# Substitutions in a minibinder against a Bacillaceae acetyltransferase (GNAT) family protein

Target: MKGILYPDPVLKAFFNDDLTEISLADIDIEEYLSNYGVGSILLSTLIDIAKNRKINSISGWISNVDIDHIERLVHFYKKHNFEVILDDNNKDSLKIGNLIWQRK

Starting binder: LRLRIEKEEGNEEEVEKIFEIVREARKKGIKKLKNVKRVKIGTGIVELDDDDDDYEKYIKYETYLTSDGNIQIIARFKKEKKKQ

All structures and binding outcomes described here are computed predictions, and none comes from an assay.

## Step 1: K7F/I73L

Binder variant K7F/I73L shows a large predicted loss in affinity against the starting design, which remains the incumbent. In that design, K7 on strand 1 forms a salt bridge with target D48, while I73 on strand 4 pairs its backbone with target L11 and nestles among target L11, L42, T45 and L46. Phenylalanine removes the charge, and leucine moves the side-chain branch. The variant cannot be placed reliably, so its contacts are unknown.

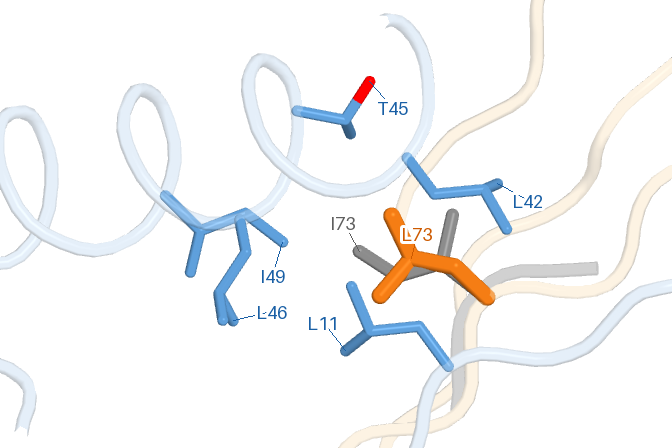
I73L beside target L11, L42, T45, L46 and I49, with the old side chain gray, the new one orange and target residues blue. These views use one predicted model apiece and draw its polar contacts as dashes; the description keeps to bonds found in a majority of the models.

## Step 2: L3R/N35G/D53E/Q72E

With L3R/N35G/D53E/Q72E, predicted binding appears enhanced, and the variant becomes the incumbent. On binder strand 4, Q72 only grazes the target, whereas E72 rests against target K12, a plausible match of opposite charges. R3 on strand 1 newly brushes target Y36 and G37, and loop positions 35 and 53 stay clear. No single substitution can be credited.

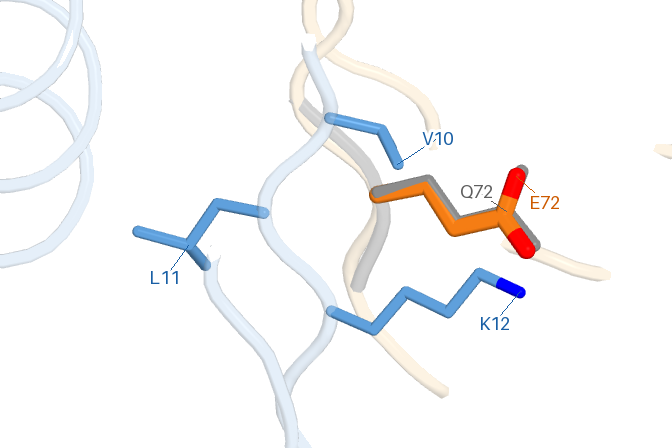
Q72E with target V10, L11 and K12.

## Step 3: I18M/I41L

For binding to the target, I18M/I41L is predicted to be beneficial, and both substitutions are carried forward. Binder position 18 on helix 1 makes no lasting contact before or after, and L41 on strand 2 just reaches target I49. Elsewhere, binder R3 and R26 gain hydrogen bonds to the backbone of target Y36 and F15, respectively. V22 replaces R26 against target L19, and I74 leaves target V10. The benefit may be indirect, through altered packing within the binder.

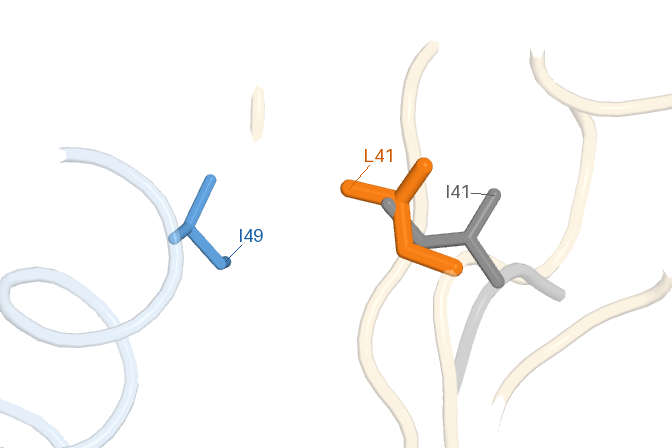
I41L with target I49.

## Step 4: L65F/G69I

Variant L65F/G69I shows a predicted loss in affinity and is dropped. Binder position 65 on strand 3 touches target F15 with either side chain. On strand 4, G69 has a backbone hydrogen bond to target F15, which I69 gives up while leaning on target K12. The salt bridge from binder K7 also disappears. A branched residue may fit poorly in place of the glycine.

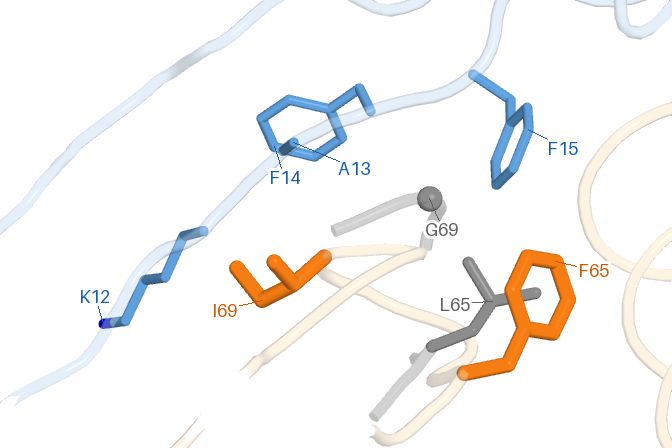
G69I and L65F with target K12, A13, F14 and F15, the old binder overlaid on the new pose.

## Step 5: R26V/I74T

In the presence of R26V/I74T, modelled binding appears diminished, and the incumbent stands. From binder helix 1, R26 hydrogen-bonds to the backbone of target F15 and N16. Valine still touches target D17 but has no side-chain donor, a likely cost. On strand 4, I74T trades contact with target D8 for target V10.

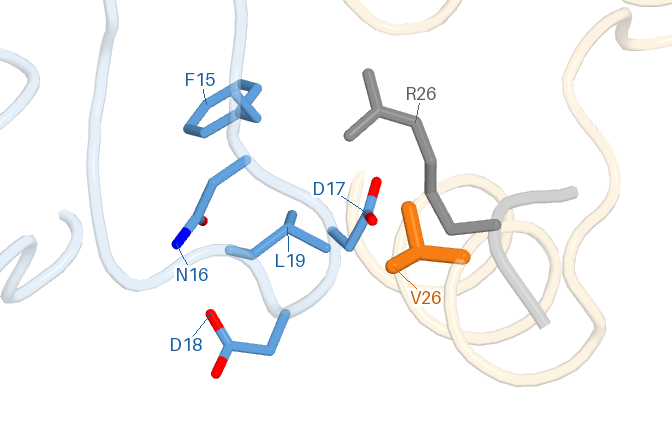
R26V with target F15, N16, D17, D18 and L19.

## Step 6: L48A/I73D

L48A/I73D is predicted to be strongly detrimental to binding and is rejected. Binder position 48 on strand 2 still touches target Y36. D73 keeps the backbone pairing and the contacts with target L11 and L42, but loses target T45 and L46. Burying a carboxylate in this largely nonpolar site is probably costly.

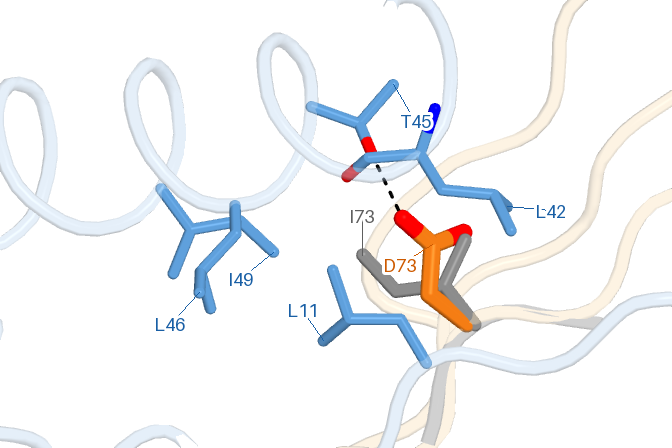
I73D with target L11, L42, T45, L46 and I49.

## Step 7: G69Y/I71S

Variant G69Y/I71S shows a large computed loss in affinity and is discarded. In the incumbent, I71 on strand 4 pairs with the backbone of target A13 and fills a site formed by target A13, F15, I22, L46 and I49. Serine would leave much of it empty, and tyrosine adds bulk where G69 bonds to target F15. Both explanations are tentative, since no dependable binding mode emerges.

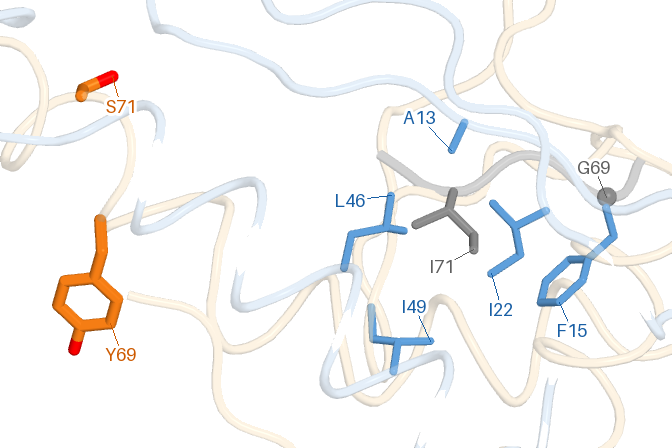
I71S and G69Y with target A13, F15, I22, L46 and I49, the variant overlaid on the earlier design's pose.

## Step 8: R3E/V22P

With R3E/V22P, predicted binding appears greatly diminished, so neither is kept. E3 loses the hydrogen bond to target Y36, P22 loses contact with target L19, and binder I71 slips off target I49. Proline lacks the amide hydrogen that a helix needs, so distortion of binder helix 1 is a plausible cause.

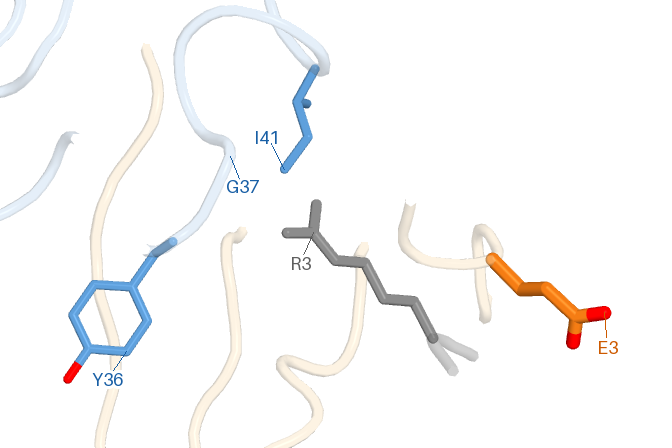
R3E with target Y36, G37 and I41.

## Step 9: R23E/N70H

For predicted binding, R23E/N70H is neutral, and the incumbent is unchanged. On binder helix 1, E23 keeps contact with target L19 and removes a positive charge from beside target R53. On strand 4, H70 lies against target F14, which N70 only skims. Both look favorable, but binder I71 loses contact with target I22, which may offset them.

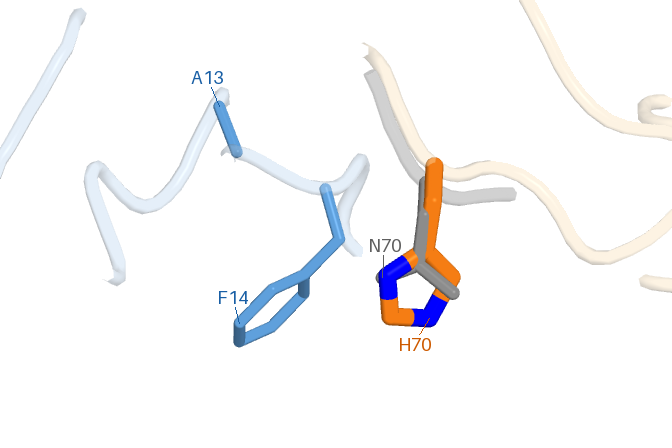
N70H with target A13 and F14.

## Step 10: F19A/Y61I/G69S/R76V

Variant F19A/Y61I/G69S/R76V shows a large predicted loss in affinity and is not retained. On binder helix 1, F19A gives up contact with target F15 and R53. On strand 3, Y61I keeps target I41 but loses target T45. On strand 4, R76V still touches target D8 but forfeits the salt bridge, while S69 preserves the backbone bond to target F15. The losses may add up, and their shares are unresolved.

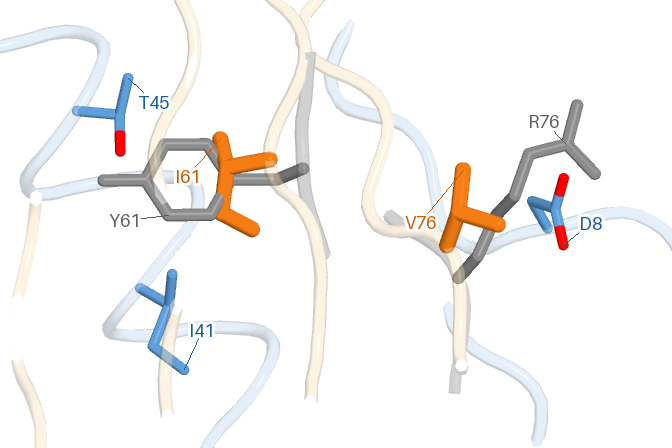
Y61I and R76V with target D8, I41 and T45.

## Step 11: E72L/A75I

In the presence of E72L/A75I, modelled binding appears diminished, and the pair is set aside. The binder sits differently: L72 meets target F14 instead of K12, and I75 leaves its backbone partner, target P9, for target L11 and the site that I73 normally fills. Strand 4 seems to slip in register, perhaps drawn by the new isoleucine. The salt bridges to target D48 and R53 are lost.

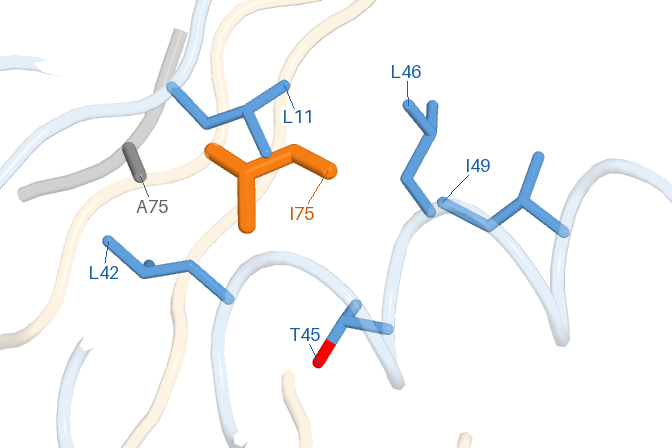
A75I with target L11, L42, T45, L46 and I49, the old binder overlaid on the new pose.

## Step 12: R3F/K7F

R3F/K7F is predicted to be neutral for binding, and the incumbent holds. Neither phenylalanine engages the target, so binder strand 1 loses its hydrogen bond to target Y36 and its salt bridge with target D48. Both appear dispensable. This points to I73L as the likelier cause of the loss in step 1, although the backgrounds differ.

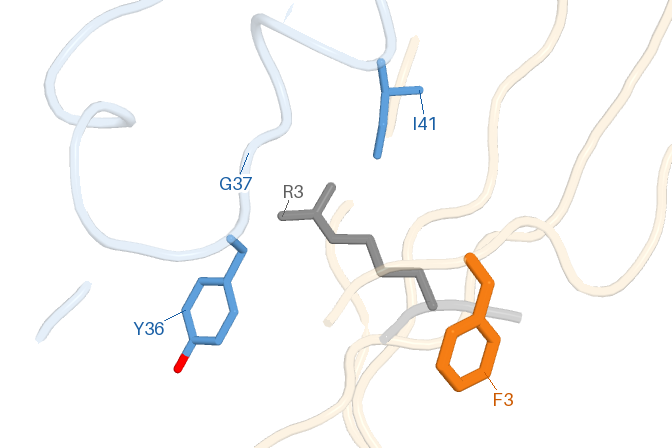
R3F with target Y36, G37 and I41.

## Step 13: Y61A/L65R

Variant Y61A/L65R shows a large computed loss in affinity and is dropped. Both strand 3 positions disengage: Y61 from target I41 and T45, and L65 from target F15. Binder R26 also loses its bond to target F15. Binder R3 takes over the salt bridge with target D48, and F77 reaches target V38, but these apparently cannot replace the lost nonpolar contact.

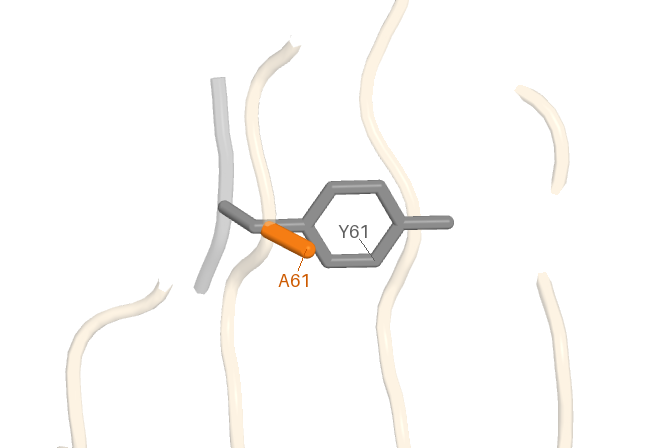
Y61A, with the old binder overlaid on the new pose and no target residue close enough to draw.

## Step 14: R3L/I74V

With R3L/I74V, predicted binding appears unaffected, and the incumbent stays. L3 merely brushes target Y36, and the smaller V74 only skims target D8, P9 and V10. Binder L1, R26 and E72 pick up contacts with target Y36, L19 and V10, respectively. Both substituted positions seem peripheral.

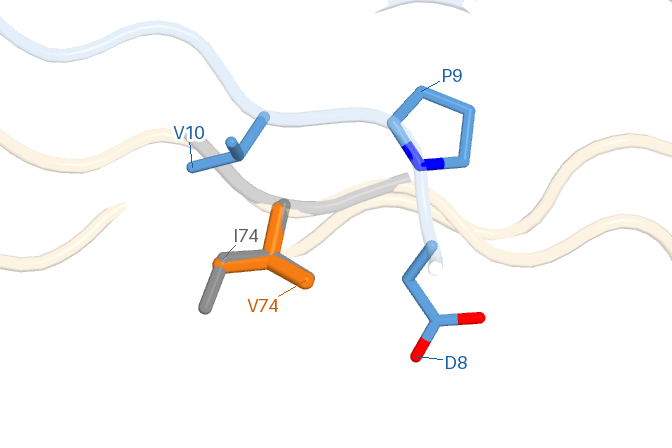
I74V with target D8, P9 and V10.

## Step 15: R26I/I71M/A75Y/K79Q

For binding to the target, R26I/I71M/A75Y/K79Q is predicted to be strongly detrimental, and it is rejected. I26 touches target D17 and L19 but, like valine, lacks the arginine's hydrogen bonds. M71 keeps its backbone pairing yet loses target L46 and I49. Y75 abandons target P9 for L33, and position 79 on strand 4 remains out of contact. Any of the first three could contribute.

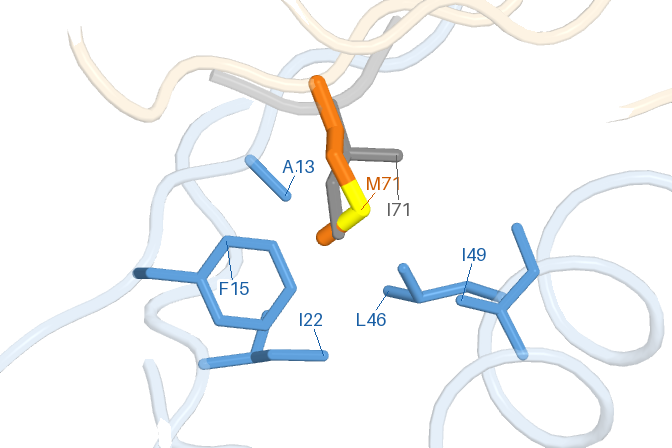
I71M with target A13, F15, I22, L46 and I49.

## Step 16: D50N/Y61E

Variant D50N/Y61E shows no predicted change in affinity and is not adopted. Binder loop position 50 loses a faint contact with target Y36. E61 leaves target I41 but stays against target T45 and hydrogen-bonds to it. Binder R4 and K57 add hydrogen bonds to target T45 and Y36, respectively, while K7 loses its salt bridge and I59 leaves target I41. Polar contacts may therefore compensate for the missing ring.

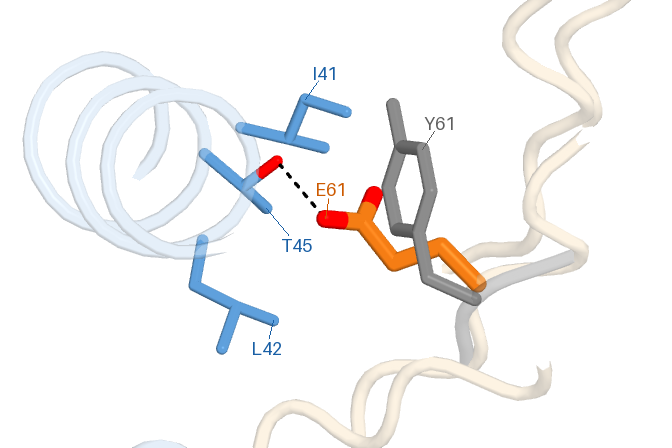
Y61E with target I41, L42 and T45.

## Step 17: I5E/E6R

In the presence of I5E/E6R, modelled binding appears enhanced, and the variant becomes the incumbent. Neither strand 1 position contacts the target persistently, before or after. Binder R26 regains contact with target L19, and R3 loses its hydrogen bond to target Y36. These contacts do not explain the gain.

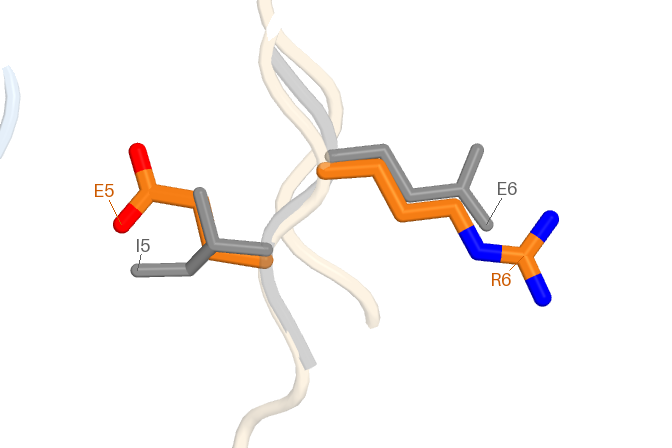
I5E and E6R, with no target residue close enough to draw.

## Step 18: E16W/G69Y

E16W/G69Y is predicted to be strongly detrimental to binding, leaving the incumbent in place. Tryptophan removes the salt bridge from E16 on binder helix 1 to target R53, and tyrosine may crowd the spot where G69 grazes target F15. The variant has no reliable placement, as with G69Y in step 7, but neither step isolates that substitution.

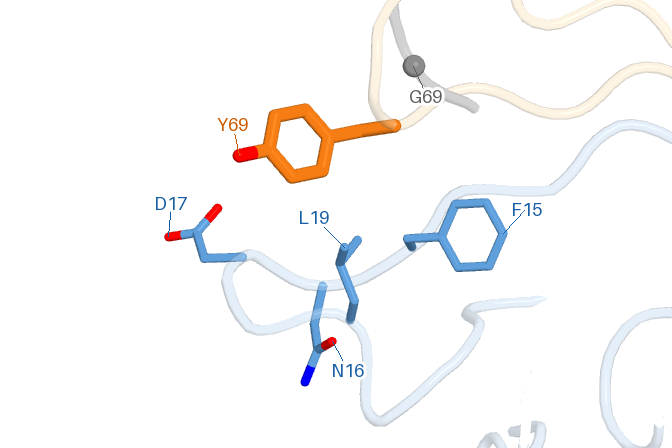
G69Y with target F15, N16, D17 and L19.

## The final design

The best design overall comes from step 17 and carries L3R/I5E/E6R/I18M/N35G/I41L/D53E/Q72E. It is predicted to bind far better than the start, with a confidently modelled interface.

Final binder: LRRRERKEEGNEEEVEKMFEIVREARKKGIKKLKGVKRVKLGTGIVELDDDDEDYEKYIKYETYLTSDGNIEIIARFKKEKKKQ

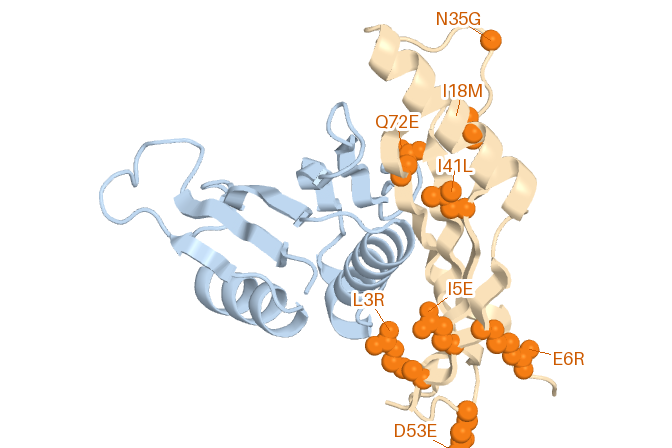
The final complex, with the target pale blue, the binder pale orange and side chains that differ from the start as orange spheres.

## What the predictions favor

The predictions favor a binder whose strand 4 pairs with the target's strand, through backbone bonds from I71, I73 and A75 to target A13, L11 and P9. They favor isoleucine at 71 and 73 to fill the nonpolar surface between that strand and target L42, T45, L46 and I49, and small residues at 69 and 75. Every variant altering one of these four binder positions fares worse, though always alongside other substitutions.

Around this core, the favored binder has F19 and L65 near target F15, R26 donating hydrogen bonds to the backbone of target F15 and N16, and a side chain at 61 that reaches target T45, either tyrosine or glutamate. Binder E16, E72 and R76 complement target R53, K12 and D8, although their separate contributions are untested. Binder positions 3, 7, 23, 70 and 74 tolerate some change, and the predicted gains come from substitutions at the rim or away from the interface.

The predictions argue against polar or reshaped side chains at binder positions 71 and 73, bulk at 69 or 75, proline within helix 1, and trimming several contact residues at once.